User: Barstar, the natural inhibitor of the ribonuclease barnase, offers a mixed surface here: acidic side chains and arginines sit among small oily patches, so a binder has to pair charges and cover greasy ground at once. The target is the Actinomadura coerulea protein, and the binder is a nanobody.
Target, barstar: MTSPPHWLTLTSDPVPGAVDGHACRTRAAFFHEAARALDLPDYFGHNWDALLDCLRDLDQPALTVARADELLAEEDPRDLAILLEILAEREVPTTFAAAPERMPVLRTRLAAALP
Starting nanobody: EVQLQASGGGLVQAGGSLRLSCAASGRTSILPGIAWFRQAPGKEREFVTAIRWSDGSTSYTDSVKGRFTISRDNAKNTVYLEMNSLKPEDTAVYYCATSYSDDLRDLSDPSKLRYWGQGTQVTVSS

A model of the two together, with the target as the first chain:
Amino acid sequence: MTSPPHWLTLTSDPVPGAVDGHACRTRAAFFHEAARALDLPDYFGHNWDALLDCLRDLDQPALTVARADELLAEEDPRDLAILLEILAEREVPTTFAAAPERMPVLRTRLAAALP
Amino acid sequence: EVQLQASGGGLVQAGGSLRLSCAASGRTSILPGIAWFRQAPGKEREFVTAIRWSDGSTSYTDSVKGRFTISRDNAKNTVYLEMNSLKPEDTAVYYCATSYSDDLRDLSDPSKLRYWGQGTQVTVSS
């Protein structure tokens, strides 16, 4: 059984100040919310390659997602895999939160998206 | 990280055929597509063809349409470029490349590609 990587924490506890996965079911919505939450520069290009470049330049980036079972749920599963690869490069401390009843959905999606 | 290796080049007579391979290794499940570029001596690198993984859509530069075919083998994480009816002007070093974008327009723009394989030489004699 594959454990989450050490930079990724799964929880059912409330996570204040988080990016809301319900609001980020699409790629475009996620880039908008991530730009706000990570304070990305105005020239951020709203694509995965741009996100990777921005994360490399940030000092101690961290990401928290509420309702993470819904994150990118309207997109091809490859999008979640790309996000996880980008976060893994810097081992960006990341917390994915989901209600206890939704945690199996989240874990299934993560198992498919992680290496 | 993703690593790409192009192979299969060689010397062939005009009108002949070659098949190039681009083998991907590393975290290949995240590859949204693969593009082929080529560079002739003294010229800039130019787009040849690309394939999007999700739906198999392809794009070709005009000079190779009908002669070249891009395809994929998901089981081997390999993209093939079948080159038929080769002409001396097809002589070049051929490169495969990718990024996180699945937009065929981005795959045709060398400035938007993040990972490049080593090239393989194709020489077409008269």
């Amino acid at each position: 059984m594959t454990s989450p990587p050490h930079w990724l924490t799964l929880t059912s506890d409330p996570v204040p100040g988080a990016v809301d996965g319900h609001a980020c079911r699409t790629r475009a919505a996620f880039f908008h919310e991530a730009a706000r939450a990570l304070d990305l520069p105005d020239y951020f290009g709203h694509n995965w390659d741009a996100l990777l470049d921005c994360l490399r330049d940030l000092d101690q980036p961290a990401l928290t997602v509420a309702r993470a079972d819904e994150l990118l749920a309207e997109e091809d599963p490859r999008d979640l895999a790309i996000l996880l690869e980008i976060l893994a490069e810097r081992e960006v401390p990341t917390t994915f939160a989901a209600a206890p009843e939704r945690m199996p959905v989240l874990r299934t999606r993560l198992a498919a998206a992680l290496p | 990280e993703v690593q790409l290796q192009a192979s299969g080049g060689g010397l062939v007579q005009a009108g002949g055929s070659l098949r190039l391979s681009c083998a991907a290794s590393g975290r290949t499940s995240i590859l949204p597509g693969i593009a082929w570029f080529r560079q002739a001596p003294g010229k800039e690198r130019e787009f040849v063809t690309a394939i999007r993984w999700s739906d198999g859509s392809t794009s070709y530069t005009d000079s190779v349409k009908g002669r070249f075919t891009i395809s994929r083998d998901n089981a081997k994480n390999t993209v093939y470029l079948e080159m038929n009816s080769l002409k001396p002007e097809d002589t070049a070093v051929y490169y495969c490349a990718t990024s996180y974008s699945d937009d065929l327009r981005d795959l045709s723009d060398p400035s938007k590609l993040r990972y490049w394989g080593q090239g393989t030489q194709v020489t077409v004699s008269s």
What does the nanobody use at the start?

Model: Everything here, structures and outcomes alike, is computed by a model rather than measured in a lab. Numbering runs sequentially along each chain. In the CDR3 loop, Tyr100 packs on barstar's Trp48, Asp49, Ile82 and Ile86, Arg114 forms salt bridges with barstar's Asp49 and Asp53, and Asp102 pairs with barstar's Arg27. In CDR1, the nanobody's own Arg27 pairs with barstar's Glu85, and Ile30 packs beside it.

User: Take two CDR1 mutations together, serine 29 to glutamine and leucine 31 to isoleucine. What happens?

Model: Predicted binding is improved, so this variant becomes the parent. Ser29 has little contact with barstar, whereas Gln29 makes a backbone hydrogen bond to Arg78. Residue 31 keeps its own backbone bond to Arg78 after the change. The longer, polar glutamine may help, but the two mutations aren't separated.

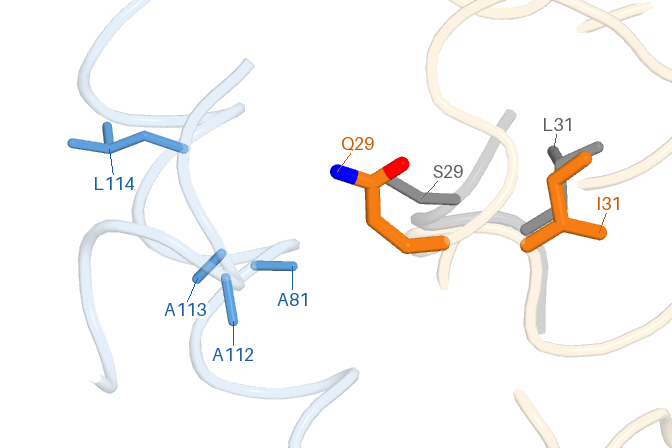
Close-up of serine 29 to glutamine and leucine 31 to isoleucine, with old side chains gray, new ones orange and barstar's Ala81, Ala112, Ala113 and Leu114 blue. Each close-up shows one of several predicted models, with close polar atoms joined by dashes; only those that persist from model to model count as bonds in the text.

User: What if isoleucine 31 goes to arginine?

Model: The modelled interaction gets much weaker, and the parent stays. Ile31 holds Arg78 through its backbone, but the model can't place Arg31 dependably. A likely reason is charge: the new arginine arrives close to barstar's Arg78, and like charges repel.

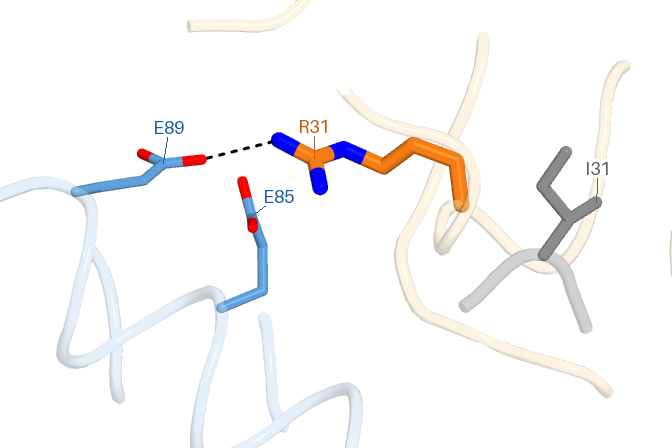
Close-up of isoleucine 31 to arginine, with barstar's Glu85 and Glu89.

User: And isoleucine 31 to glycine along with tyrosine 100 to leucine, in CDR3?

Model: This variant comes out far behind in the prediction, and the parent is kept. Neither new residue settles into a reliable position, so the parent's contacts at both sites are in doubt, including Tyr100's packing and its backbone bond to Asp49. Leucine is oily but lacks the aromatic ring, which may matter beside Trp48. The pair can't be split into separate blame.

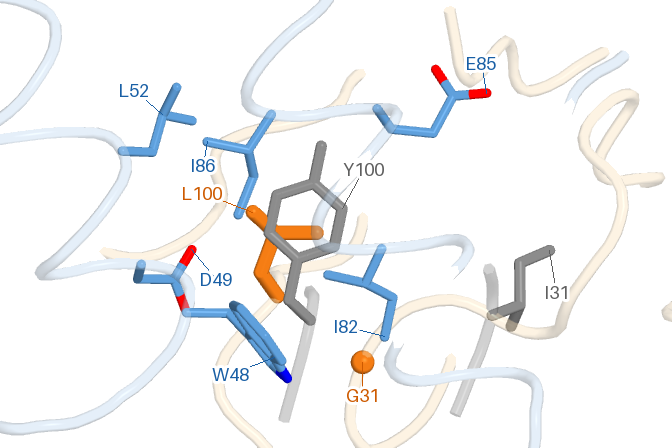
Close-up of tyrosine 100 to leucine and isoleucine 31 to glycine, with barstar's Trp48, Asp49, Leu52, Ile82, Glu85 and Ile86.

User: Back in CDR1, how about arginine 27 to asparagine with glutamine 29 to glutamate?

Model: It is expected to be a much weaker binder, so the parent carries on. The parent's Arg27 has a salt bridge with barstar's Glu85, a side-chain hydrogen bond to the backbone of Ala113 and packing on Pro115. Asparagine has no charge to offer Glu85, a plausible part of the loss. Neither new side chain is placed with confidence, and glutamate's share is unknown.

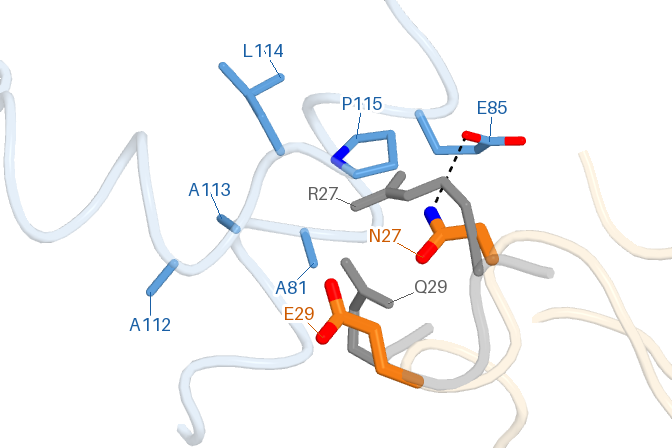
Close-up of arginine 27 to asparagine and glutamine 29 to glutamate, with barstar's Ala81, Glu85, Ala112, Ala113, Leu114 and Pro115.

User: Next, isoleucine 30 to alanine in CDR1, plus tyrosine 100 to histidine in CDR3?

Model: Predicted binding is sharply reduced, and the parent remains. Ile30 packs on barstar's Ala81, Ile82 and Glu85, while Tyr100 covers the patch around Trp48. With both changed, the model is unsure where either new side chain goes. Both replacements offer less oily surface, which may contribute, though not in known proportions.

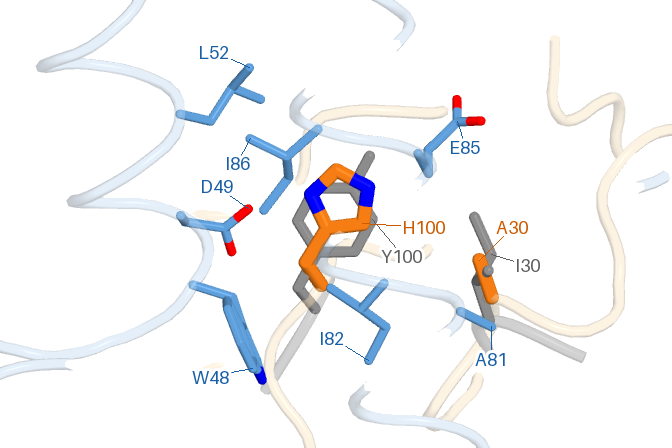
Close-up of tyrosine 100 to histidine and isoleucine 30 to alanine, with barstar's Trp48, Asp49, Leu52, Ala81, Ile82, Glu85 and Ile86.

User: Suppose position 30 gets bigger instead, isoleucine to phenylalanine, with nothing else touched.

Model: The variant falls far behind the parent in the prediction and is dropped. Phe30 has no trustworthy placement against Ala81, Ile82 and Glu85. The ring is probably too bulky for the space that isoleucine fills, and here a single mutation carries the whole loss.

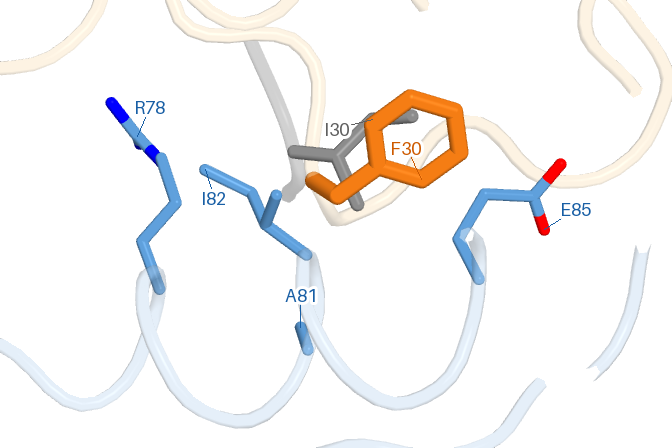
Close-up of isoleucine 30 to phenylalanine, with barstar's Arg78, Ala81, Ile82 and Glu85.

User: Then isoleucine 30 to threonine?

Model: This one is expected to be a stronger binder, and it becomes the new parent. Thr30 packs on the same three residues, Ala81, Ile82 and Glu85, even though Gln29 loses its backbone bond to Arg78. Threonine is smaller and partly polar, which may suit a spot that is half oily and half acidic.

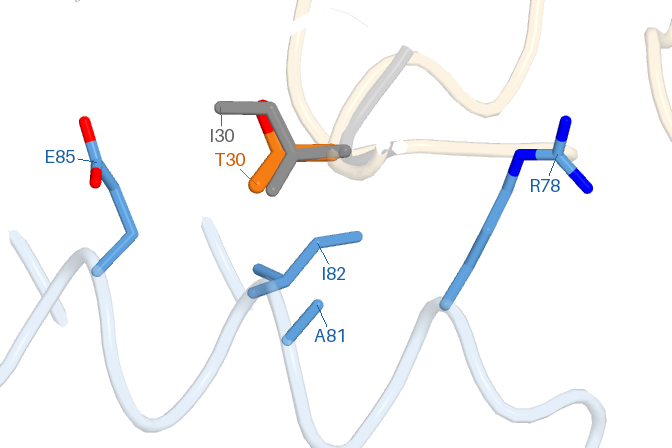
Close-up of isoleucine 30 to threonine, with barstar's Arg78, Ala81, Ile82 and Glu85.

User: With Thr30 in place, what about isoleucine 31 to methionine?

Model: The modelled interaction gets weaker, so Ile31 stays. The contacts don't explain it: Met31 keeps the backbone bond to Arg78, and Tyr100 even gains a hydrogen bond to Glu85.

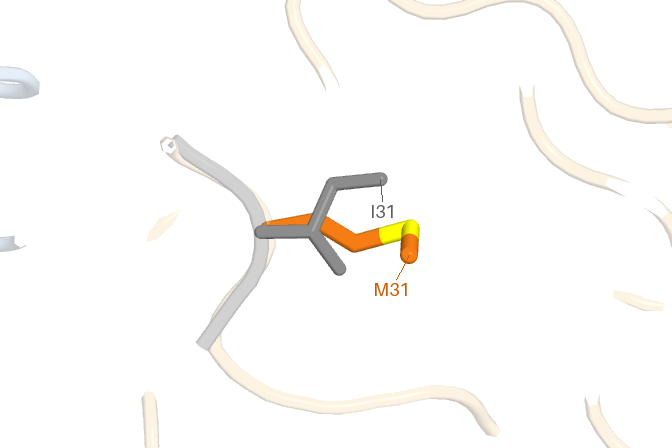
Close-up of isoleucine 31 to methionine, with no target residue close enough to be drawn.

User: Try proline 32 to leucine at the end of that CDR1 stretch, together with aspartate 102 to asparagine in CDR3.

Model: Predicted binding is reduced, and the parent is unchanged. Pro32 makes only slight contact with barstar, while Leu32 packs on Arg78 and Ile82, and Thr28 gains a backbone bond to Arg78. On the other side, Asp102 gives up its salt bridge with barstar's Arg27, since asparagine is neutral. That loss may outweigh the gain, but this variant alone can't show it.

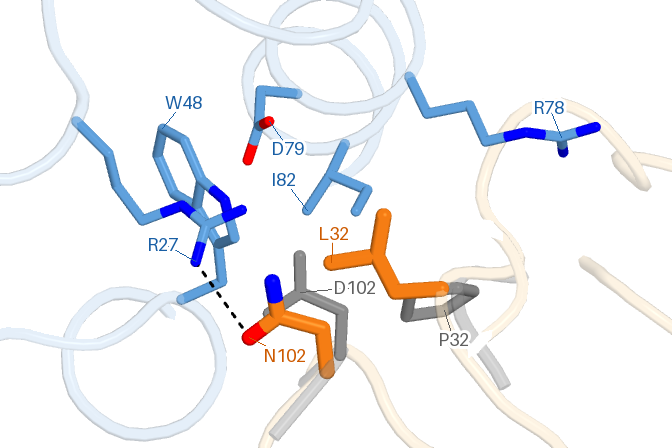
Close-up of proline 32 to leucine and aspartate 102 to asparagine, with barstar's Arg27, Trp48, Arg78, Asp79 and Ile82.

User: And glutamine 29 to leucine, on that same parent?

Model: It comes out behind in the prediction, so Gln29 is retained. In this parent Gln29 lies loosely near Arg78, Ala81 and the stretch from Ala112 to Pro115. Leu29 packs on Ala81, yet that isn't enough. An oily side chain can't hydrogen-bond with the polar groups nearby, which may be the cost.

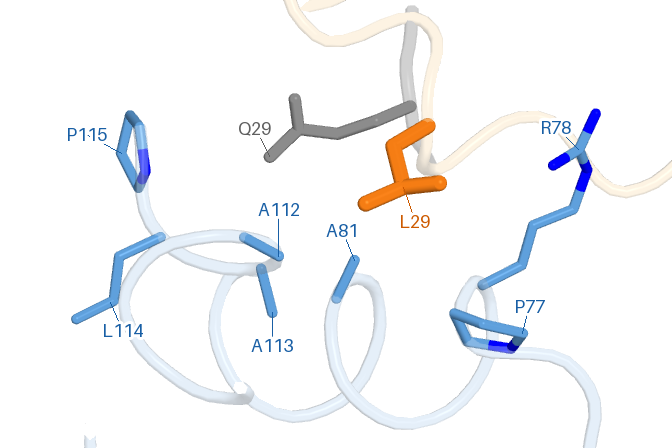
Close-up of glutamine 29 to leucine, with barstar's Pro77, Arg78, Ala81, Ala112, Ala113, Leu114 and Pro115.

User: Now proline 32 to leucine by itself, leaving Asp102 alone?

Model: The modelled interaction gets stronger, and this variant is the new parent. Leu32 again packs on barstar's Arg78 and Ile82, and Thr28 again gains its backbone bond to Arg78. Leucine likely helps by covering more oily surface. The comparison also isolates asparagine 102: with Leu32 present, losing the aspartate is what turns a gain into a loss.

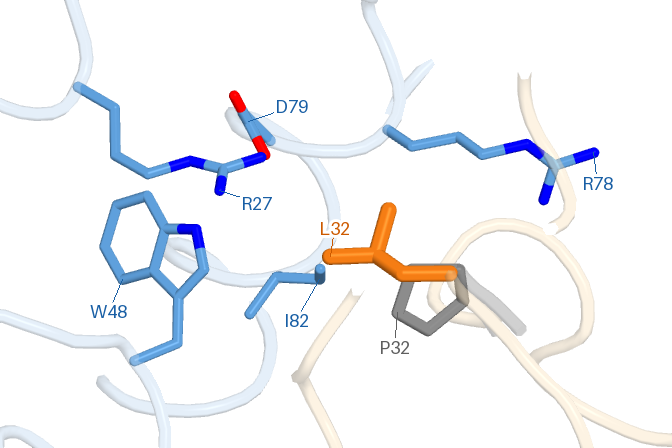
Close-up of proline 32 to leucine, with barstar's Arg27, Trp48, Arg78, Asp79 and Ile82.

User: Does position 32 take a ring? Say leucine 32 to tyrosine, with tyrosine 100 to asparagine.

Model: This pair is predicted to bind far more weakly, and the parent holds. Neither Tyr32 nor Asn100 gets a confident position. Asparagine is small and polar where Tyr100 packs on Trp48, Ile82 and Ile86, a probable handicap. Whether Tyr32 does harm of its own stays open.

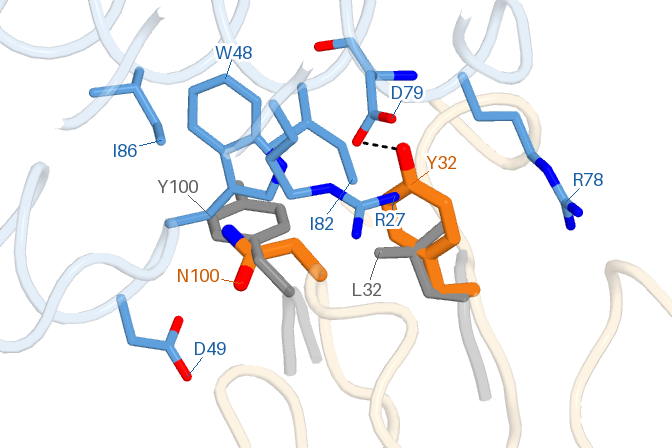
Close-up of tyrosine 100 to asparagine and leucine 32 to tyrosine, with barstar's Arg27, Trp48, Asp49, Arg78, Asp79, Ile82 and Ile86.

User: What about glutamine 29 to asparagine, combined with proline 110 to valine in CDR3?

Model: The variant comes out ahead in the prediction and takes over as the parent. Asn29 uses its side chain to hydrogen-bond the backbone of barstar's Ala112. In exchange, residue 29 loses its backbone bond to Arg78 and its packing on Ala81, and Thr30 no longer packs on Glu85. The shorter amide may suit this edge better, but residue 110 has no steady contact before or after, and its contribution is unresolved.

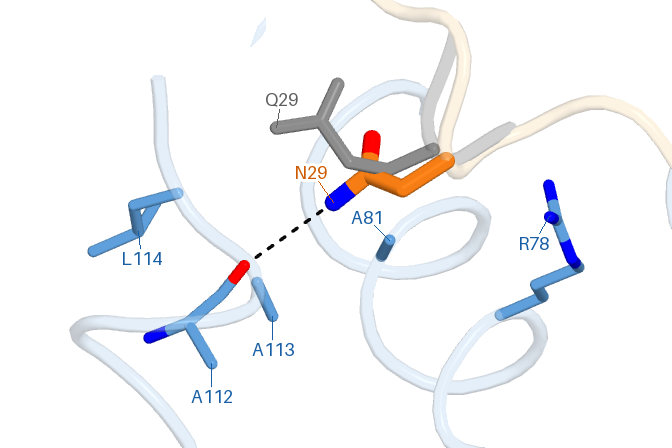
Close-up of glutamine 29 to asparagine, with barstar's Arg78, Ala81, Ala112, Ala113 and Leu114.

User: Consider arginine 27 to serine with tyrosine 100 to histidine.

Model: Predicted binding drops steeply, and the parent survives. Ser27 keeps only a hydrogen bond to Glu85, losing the salt bridge and the side-chain bonds to the backbone of Ala81 and Ala113. His100 keeps the backbone bond to Asp49 and gains hydrogen bonds to Asp49 and Glu85, but no longer packs on Leu52 or Ile86. New polar contacts apparently don't make up for the lost charge pair and oily cover, though the shares are unclear.

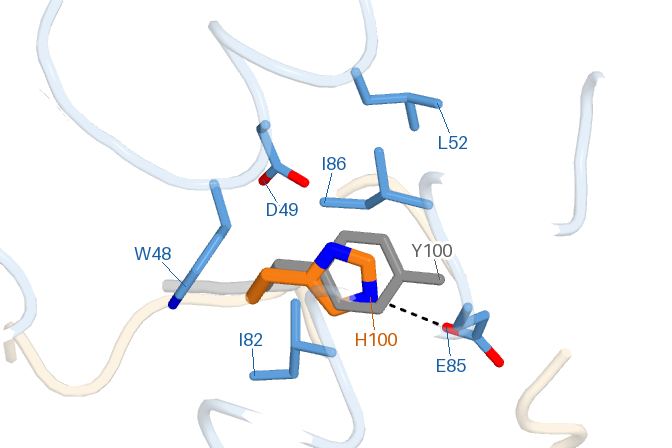
Close-up of tyrosine 100 to histidine, with barstar's Trp48, Asp49, Leu52, Ile82, Glu85 and Ile86.

User: And tyrosine 100 to glutamate with aspartate 102 to asparagine?

Model: The modelled interaction becomes much weaker, so neither mutation is kept. Both new residues lack a dependable pose. Glu100 would bring negative charge near barstar's Asp49 and Glu85, where repulsion is likely, and Asn102 can't replace the salt bridge with barstar's Arg27.

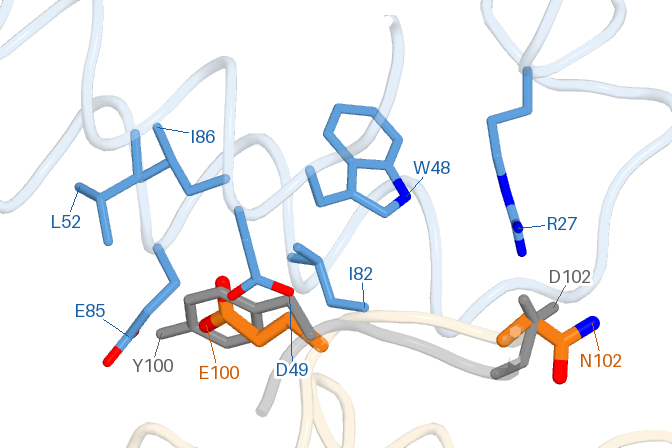
Close-up of tyrosine 100 to glutamate and aspartate 102 to asparagine, laid onto the earlier design's pose, with barstar's Arg27, Trp48, Asp49, Leu52, Ile82, Glu85 and Ile86.

User: Last pair: aspartate 102 to lysine and arginine 114 to alanine, both in CDR3.

Model: It is expected to be a far weaker binder, and the parent stands. Arg114 has salt bridges with barstar's Asp49 and Asp53 and packs on Leu52, despite lying close to Arg56. Alanine can't form those charge pairs, and Lys102 would put positive charge near barstar's Arg27. Both changes plausibly hurt, but they are tested only together.

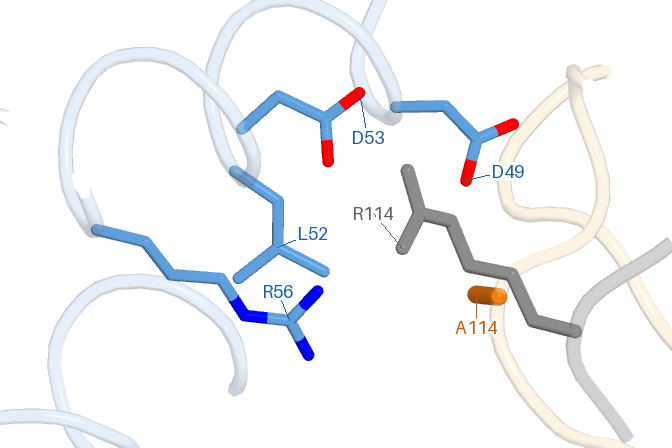
Close-up of arginine 114 to alanine, with barstar's Asp49, Leu52, Asp53 and Arg56.

User: So which design is best overall?

Model: It is the variant with Asn29 and Val110, which also carries Thr30, Ile31 and Leu32. Its predicted binding is far better than the starting design's, and its modelled interface is confident.
Best nanobody: EVQLQASGGGLVQAGGSLRLSCAASGRTNTILGIAWFRQAPGKEREFVTAIRWSDGSTSYTDSVKGRFTISRDNAKNTVYLEMNSLKPEDTAVYYCATSYSDDLRDLSDVSKLRYWGQGTQVTVSS

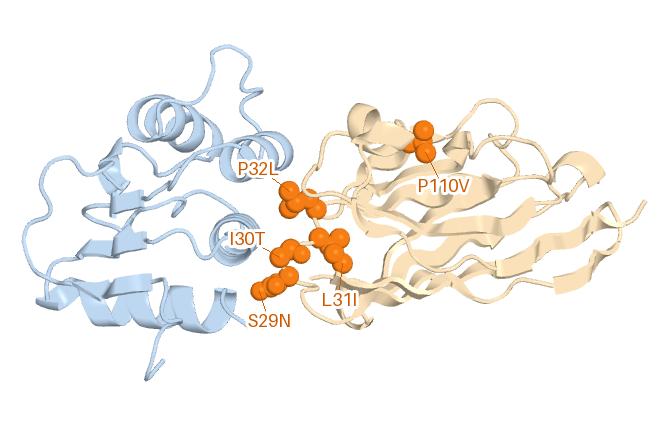
The whole final complex, with barstar pale blue, the nanobody pale orange and the side chains that differ from the start shown as orange spheres.

User: What does this target want from a binder?

Model: The predictions favor charge pairs around an aromatic anchor. Position 100 favors tyrosine over barstar's Trp48, Ile82 and Ile86: leucine, histidine, asparagine and glutamate all appear in much weaker variants, though always with a second mutation. Position 102 favors an acid facing barstar's Arg27, and the asparagine comparison supports that directly. Positions 27 and 114 appear to need arginine, for Glu85 and for Asp49 and Asp53, but their replacements are tested only in pairs.

In CDR1, position 29 favors a polar, uncharged side chain: leucine alone is worse, while asparagine's gain comes with Val110. Position 30 favors compact threonine, and phenylalanine is the clear thing to avoid. Position 31 favors isoleucine over methionine and especially over arginine, whose charge sits badly near barstar's Arg78. Position 32 favors leucine over proline, for its packing on Arg78 and Ile82. Overall, avoid bulk at 30, positive charge at 31, and trading away the charge pairs or the tyrosine for a few new hydrogen bonds.